# Mutating a minibinder against fowlpox ankyrin repeat protein FPV230

The target is FPV230, a putative ankyrin repeat protein from fowlpox virus; the sequence here may cover just one domain. The modelled site spans helices and loops, with a mixture of aromatic, aliphatic and polar side chains.

Target sequence: MENELKLYYAVSSQNENLVIQLLNKGYNPNAINRFKYMIPLHKAVECRNVDITKHLLSNGADANVRDFLGLGVFHILSMFSSLPELKDILHNTEGTFVLCKYNYAPLEEDYEVKTLEIARMLFISKANINMTSKLGSTPLHIASKYNNKTMVKFFLERGADINILDSNNNTPLIYAVCSVIRLYLKCY

Starting minibinder, 94 residues: MKLRITAPIDPNDPDDIIEFEIDVSEFTNEEVKKAIEEQEKAQDEALERGGISVVKDLYYALIDKLEKYLTDEELEKFSDKLVDKMLENLSDYL

Co-folded model of the target and the binder:
């Protein structure tokens, strides 16, 4: 089988036609170099590319593959915020200013729509909503840390386990509370 | 010899960075030393955006650059050290 880095780079460059071409040639979307963990599905999800994500899943991409940090697709979806209130807070002239300390997502009009569409495709493909990273974090822990209300709602509606403890012995809820407290402290 | 990893998390807050060092003395090839120094310079020049994706890109770049100089055993040890340090420094973000 040919080097699967070609498929990863086609995804990274957002070249949908090349991705289709490589998949049709039999490139394995699940072949991972032992040390590199350059995972085509993760890159497509990170980029919020709906069509490439669909092509990979349709050609047998494992929705439960993990990178070298133990992260899966739902962890990756949880790290960016597209919340309208964050946009409003950034434009507030009363001295309230909120920065997303973990990720700065572009304020693109269709970012949230793409995120939810990908989340639905991944859920249908049996991606594990309760997958734990090497730090014991579930996607719900990550979404709570990033104040990603869209993904928190998505996970809760689909029965995510709210009681899983990460390596700090914390549930996802404690991080949602800490995010609110940090916001108030920054405003002081 | 130590490899310094710097990853800005919030590009609008210069104090919100992850910075740590990995002891790479056991890989004391001059070509490896030069490759590490080149990667450190490239990291300083290429970082336009923070976040966890930058940390993953740094991992990929380092493994790719060193794999032609290290045996598989040495590369596995380096990877394990790097991942352990990344996990230590990412606990607030993951």
């Amino acid at each position: 089988m040919e080097n699967e880095l070609k498929l990863y780079y086609a995804v990274s460059s957002q070249n949908e036609n090349l991705v289709i071409q490589l998949l049709n040639k039999g490139y394995n979307p699940n072949a991972i170099n032992r040390f590199k963990y350059m995972i085509p599905l993760h890159k497509a999800v990170e980029c919020r590319n709906v069509d490439i994500t669909k092509h990979l899943l349709s050609n047998g991409a494992d929705a439960n593959v993990r990178d070298f940090l133990g992260l899966g697709v739902f962890h990756i979806l949880s790290m960016f915020s597209s919340l309208p209130e964050l946009k409003d807070i950034l434009h507030n002239t009363e001295g309230t200013f909120v920065l997303c300390k973990y990720n700065y997502a572009p304020l693109e009009e269709d970012y949230e729509v793409k995120t939810l569409e990908i989340a639905r495709m991944l859920f249908i493909s049996k991606a594990n909503i309760n997958m734990t990273s090497k730090l014991g974090s579930t996607p719900l822990h990550i979404a709570s840390k990033y104040n990603n209300k869209t993904m928190v709602k998505f996970f809760l509606e689909r029965g995510a386990d709210i009681n899983i403890l990460d390596s700090n012995n914390n549930t996802p809820l404690i991080y949602a509370v800490c995010s609110v407290i940090r916001l108030y402290l920054k405003c002081y | 010899m130590k490899l310094r990893i710097t990853a800005p998390i919030d590009p609008n807050d210069p104090d919100d960075i992850i910075e740590f060092e990995i002891d790479v003395s056991e890989f004391t090839n001059e070509e490896v030393k030069k490759a590490i120094e080149e990667q450190e310079k490239a990291q300083d020049e290429a970082l336009e955006r923070g976040g966890i994706s930058v940390v993953k890109d740094l991992y990929y770049a380092l493994i790719d650059k060193l794999e032609k100089y290290l045996t598989d055993e040495e590369l596995e040890k380096f990877s394990d050290k790097l991942v352990d340090k990344m996990l230590e420094n990412l606990s607030d973000y993951l």

All structures and effects below are predictions from a structural model, and none has been verified by experiment. Each mutant is built on, and compared with, the reference, meaning the best design so far. The first reference is the starting design, which has no reliable placement on the target.

## D10N+L62I

D10N+L62I is predicted to be neutral and is not kept. In a binder loop, Asn10 replaces a carboxylate with an amide and only grazes target Tyr104. Binder Ile62, in helix 2, finds no consistent partner.

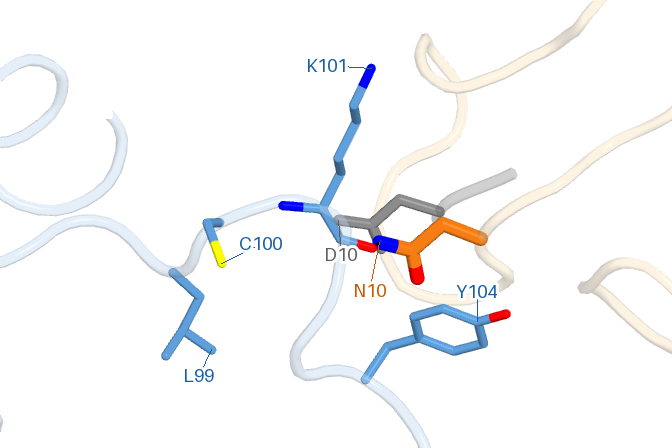
D10N near target Lys101 and Tyr104, with the old side chain in gray, the new one in orange and target residues in blue. In every panel, a dashed line is a polar contact in that particular model; some don't hold up in repeat predictions, and the text doesn't count them.

## Y60M+L87F

With Y60M+L87F, predicted affinity hardly moves, so the reference stands. Binder helix 2 loses an aromatic ring and helix 3 gains one, but the binding mode remains uncertain.

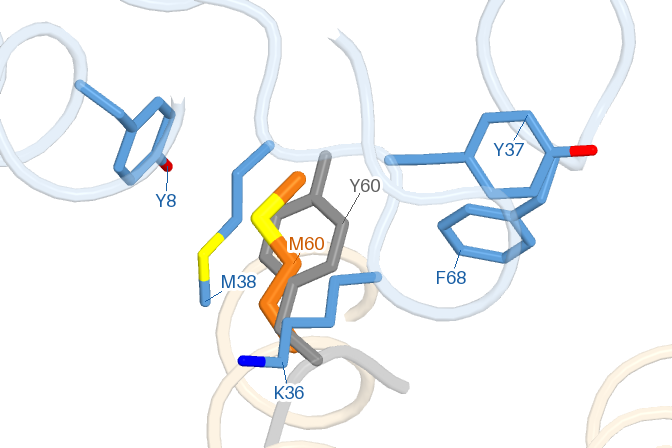
Y60M with target Tyr37, Met38 and Phe68.

## D10G+L90K

D10G+L90K is a poorer predicted binder and is dropped. Glycine may loosen the binder loop, and lysine puts a charge at a hydrophobic position in helix 3. Without a trustworthy pose, neither idea can be tied to a contact.

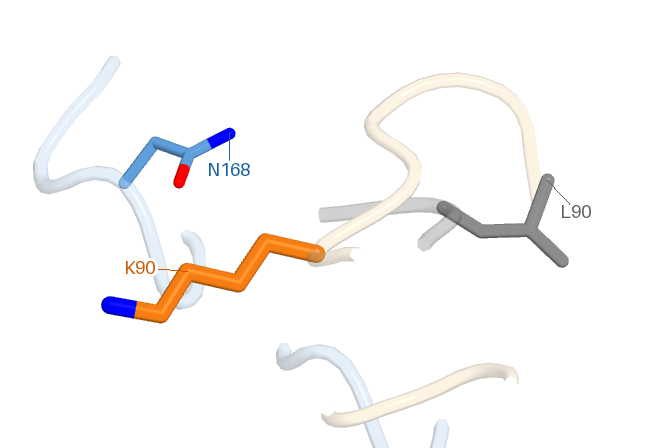
L90K near target Asn168, with the old binder overlaid on the new pose.

## E76I+L87N

E76I+L87N is expected to reduce affinity and is discarded. Binder helix 3 trades an acid for a hydrophobe and a leucine for a polar amide. The complex is still too uncertain to show which matters.

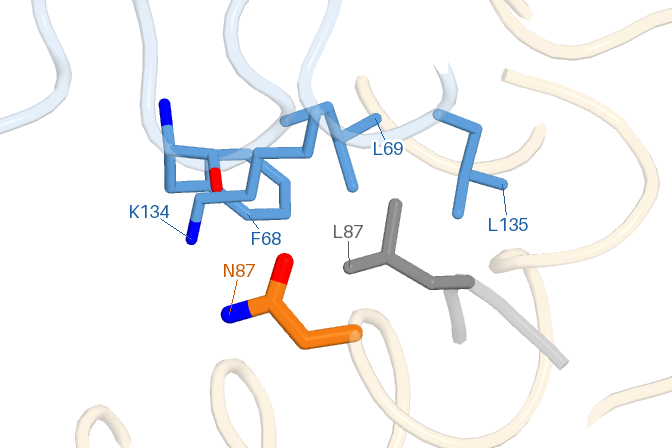
L87N with target Phe68, Leu69, Lys134 and Leu135.

## L87V+L90I

Predicted affinity falls with L87V+L90I, leaving the reference unchanged. Both replacements are β-branched and generally suit a helix less well than leucine. That could weaken binder helix 3, although there is no dependable interface to inspect.

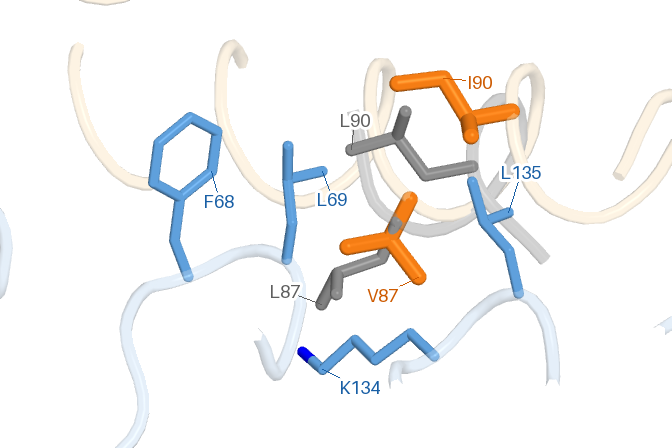
L87V+L90I near target Leu69 and Leu135, with the old binder superimposed on the new pose.

## R49E+E76G

R49E+E76G is predicted to make little difference and is set aside. It reverses a charge in a binder loop and removes an acid from helix 3, and the docking stays unresolved.

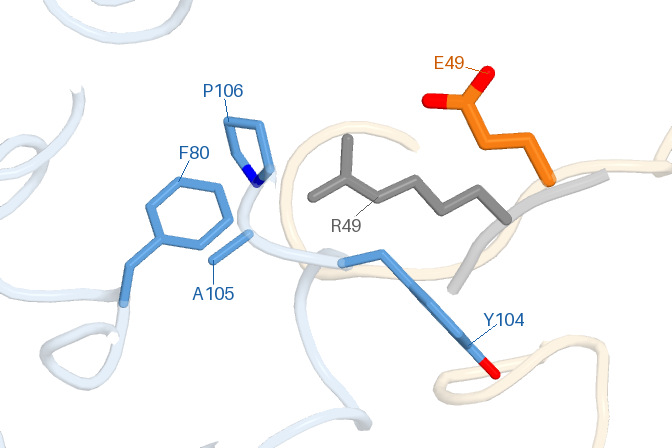
R49E with target Phe80, Tyr104 and Pro106.

## N12Y+A61M

N12Y+A61M is a better predicted binder and becomes the reference. The binder now takes a defined position on the target, yet neither Tyr12 in its loop nor Met61 in helix 2 makes a lasting contact. The larger side chains may act through the binder's own packing, but the contacts do not explain the gain.

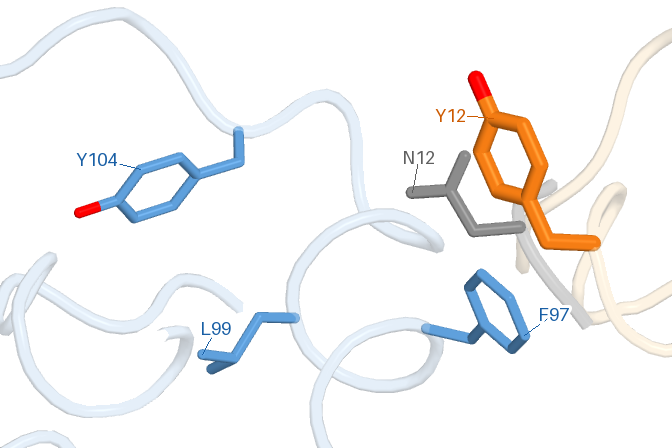
N12Y with target Phe97, Leu99 and Tyr104.

## Y12F+L75M

Y12F+L75M leaves predicted affinity about level and is not adopted. In binder helix 3, Met75 rests against target Phe35 as leucine did, while binder Phe12 just brushes target Leu90.

The binder also moves. Its Asp13 gains a salt bridge to target Lys186, and its Tyr59 and Tyr60 meet target Lys36. In exchange, those tyrosines lose, respectively, packing against target Tyr37 and a hydrogen bond to target Tyr9, and binder Ser79 leaves target Phe35. The gains and losses may roughly cancel.

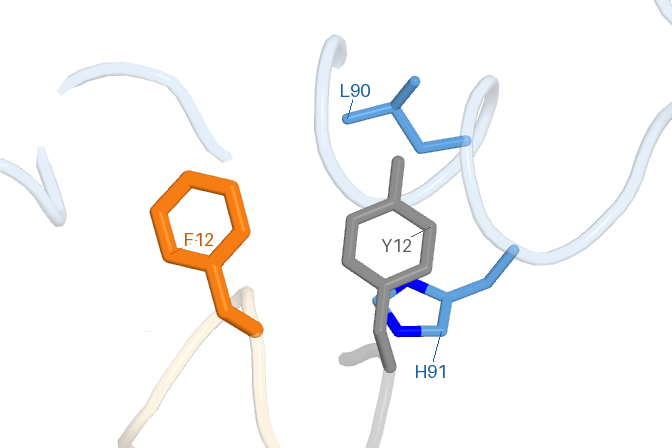
Y12F near target Leu90 and His91, with the old binder overlaid on the new pose.

## I9M+S91K

I9M+S91K is predicted to be beneficial, and both mutations carry forward. In the binder's C-terminal loop, Lys91 keeps serine's backbone hydrogen bond to target Lys145 and adds packing against target Leu135, plausibly through its long aliphatic stem.

Binder Met9, in another loop, makes a marginal new contact with target Tyr102, while binder Asp72 stops packing against target Arg34. Lys91 offers the more visible explanation, but the two mutations are not tested separately.

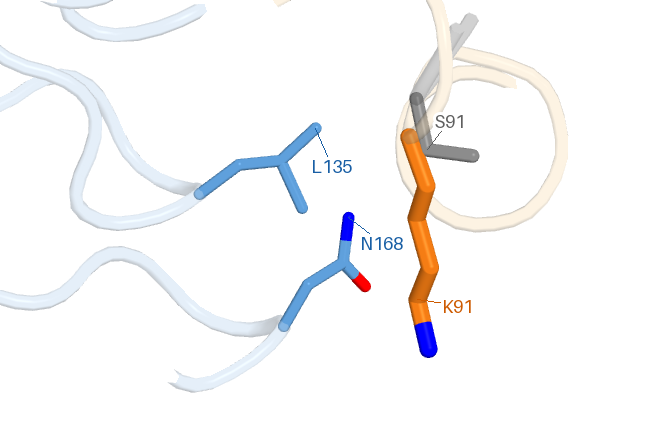
S91K with target Leu135 and Asn168.

## Y12F+Y59L

Y12F+Y59L is predicted to be deleterious and is rejected. Tyr59, in binder helix 2, hydrogen-bonds to the backbone of target Phe35 and nestles among target Phe35, Tyr37 and Phe68. Leucine, with neither ring nor hydroxyl, maintains none of this.

In the altered pose, binder Phe12 reaches target Leu83 and Leu86, and polar contacts form with target Lys43 and Glu46. However, binder Lys56 and Ile63 lose packing, and binder Glu76 loses its salt bridge to target Arg34. Since Y12F was tolerated in an earlier pair, Y59L is the likelier cause.

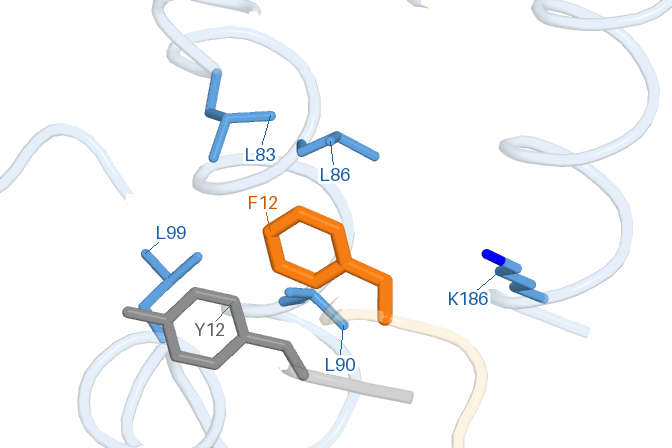
Y12F near target Leu83, Leu86 and Leu90, with the old binder superimposed on the new pose.

## K56Y+S79V

Predicted affinity rises with K56Y+S79V, making it the reference. In binder helix 2, Lys56 formed a salt bridge with target Asp67 and leaned on target Phe68. Tyr56 hydrogen-bonds to that aspartate instead and lies across target Asp67, Phe68 and Leu69, so it appears to suit both the polar and nonpolar parts of this loop.

In binder helix 3, Val79 sits against target Phe35, which serine scarcely reached. Binder Ile63 also picks up target Tyr37, though binder Val83 loses target Phe68. Either mutation, or both, could account for the gain.

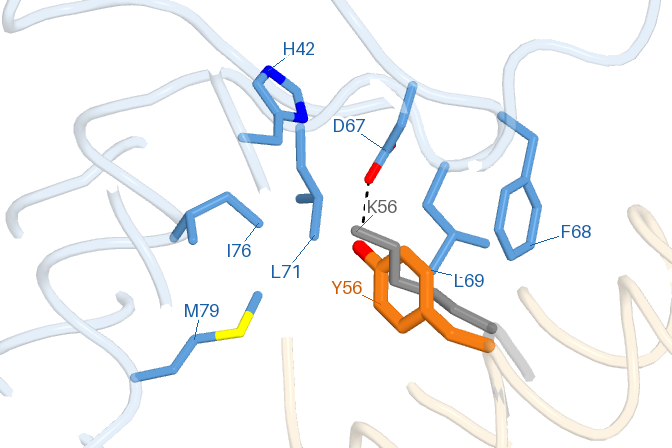
K56Y with target Asp67, Phe68 and Leu69.

## Y59F+K91S

Y59F+K91S is a poorer predicted binder, so the reference holds. Lacking the hydroxyl, binder Phe59 loses the hydrogen bond to the target Phe35 backbone and, of its aromatic partners, retains only target Phe68. Binder Ser91 keeps the backbone hydrogen bond but gives up target Leu135.

The binder resettles with its Tyr60, Val83 and Met86 against target Phe68 and its Leu90 off target Leu69. The result suggests that a ring alone is insufficient at position 59, although the reversion at 91 may also be responsible.

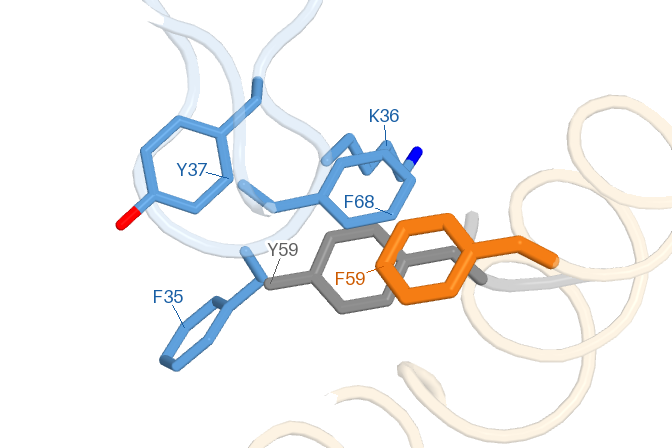
Y59F with target Phe35, Tyr37 and Phe68.

## Y93M+L94F

Y93M+L94F is expected to reduce affinity sharply and is discarded. In the reference, the binder's terminal Leu94 fits among target Leu69, Leu71, Met79 and Ile142. Backbone hydrogen bonds link it to target Ser137 and link binder Tyr93 to target Tyr146.

The mutant can no longer be placed reliably at all. Phenylalanine may be too bulky for a space that accommodates leucine, or Tyr93 may be needed to position the tail; this pair cannot distinguish the two.

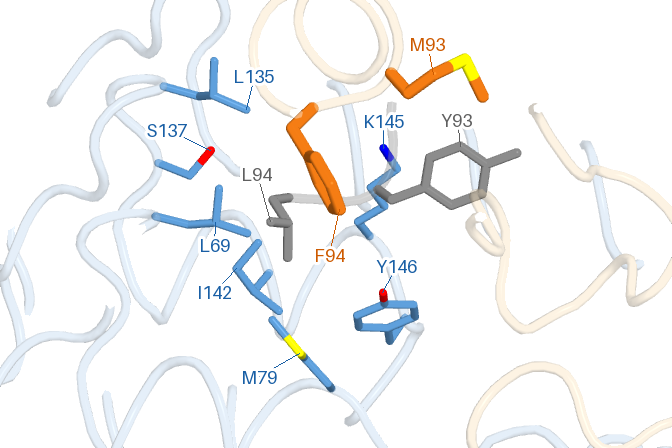
Y93M+L94F with target Leu69, Met79, Ile142 and Tyr146.

## I52A+Y56G

With I52A+Y56G, predicted affinity falls, and neither mutation is kept. Both trim side chains from binder helix 2. Ala52 no longer reaches target Met79, and Gly56 keeps only a faint contact with target Phe68, losing the tyrosine's hydrogen bond and broad packing. Glycine may also destabilize the helix.

As the binder shifts, it gains contacts with target Tyr146 and Phe68, which apparently cannot offset these losses and others at target Arg34, Tyr37 and Leu69.

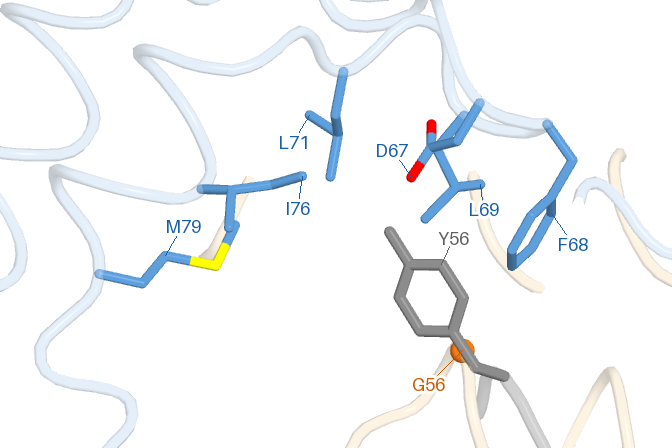
Y56G with target Asp67, Phe68, Leu69 and Met79.

## I17K+E48D

I17K+E48D is expected to enhance affinity and becomes the reference. Neither binder position, 17 in strand 2 or 48 in a loop, consistently touches the target before or after. Binder Asp13 even loses a salt bridge to target Lys186, so the contacts leave this gain unexplained.

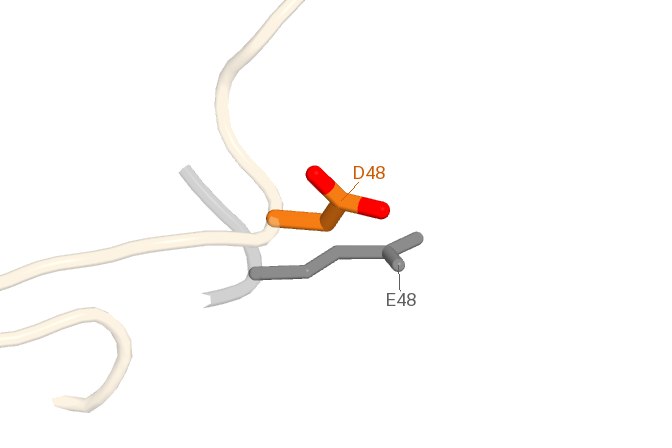
E48D, with no target residue near enough to be drawn.

## D10N+L58N

D10N+L58N is a better predicted binder and is kept. Binder Asp10 only skimmed target Lys186, and Asn10 skims target Tyr102 as well. Position 58, in binder helix 2, has no stable target contact with either side chain.

The pose adjusts, bringing binder Pro11 against target Tyr102, which may supply the benefit. D10N appeared earlier in a neutral pair, but on a different background, so the credit cannot simply go to L58N.

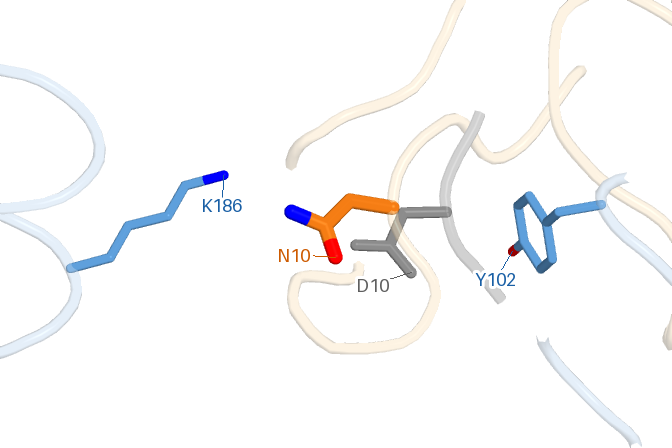
D10N with target Tyr102 and Lys186.

## The final design and what the predictions favor

That last mutant is the overall best, a far better predicted binder than the start, with a confidently modelled interface. It carries I9M+D10N+N12Y+I17K+E48D+K56Y+L58N+A61M+S79V+S91K.

Final sequence: MKLRITAPMNPYDPDDKIEFEIDVSEFTNEEVKKAIEEQEKAQDEALDRGGISVVYDNYYMLIDKLEKYLTDEELEKFVDKLVDKMLENLKDYL

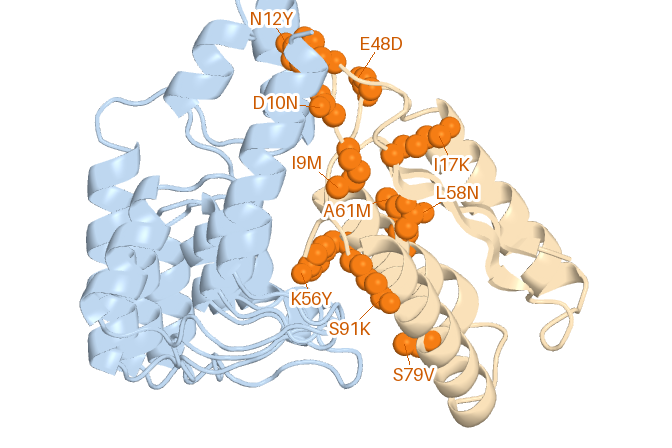
The final complex, with the target in pale blue, the binder in pale orange and side chains that differ from the start as orange spheres.

The predictions favor tyrosines at binder positions 56 and 59, where each combines packing with a hydrogen bond: Tyr56 to target Asp67, and Tyr59 to the backbone of target Phe35. Around them, binder Tyr60, Ile63, Leu75 and Val79 give hydrophobic cover to target Phe35 and Tyr37, and binder Ile52 meets target Met79. Acids complement nearby positive charges, with binder Asp72 and Glu76 pairing with target Arg34 and, in the final pose, binder Asp48 with target Lys101. That pose also sets binder Pro11 against target Val98 and Tyr102, and binder Tyr12 against target Ile89.

Toward the binder's C-terminus, the models favor leucines at 87 and 90 against target Leu69, a long side chain such as lysine at 91 against target Leu135, and a Tyr93–Leu94 tail that anchors its backbone and tucks the leucine among target Leu71, Met79 and Ile142.

They argue against stripping side chains from binder positions 52 and 56, replacing Tyr59, making Leu87 or Leu90 polar or β-branched and, above all, changing the tail to methionine and phenylalanine. Because every mutation comes paired with another, these preferences remain inferences about individual positions.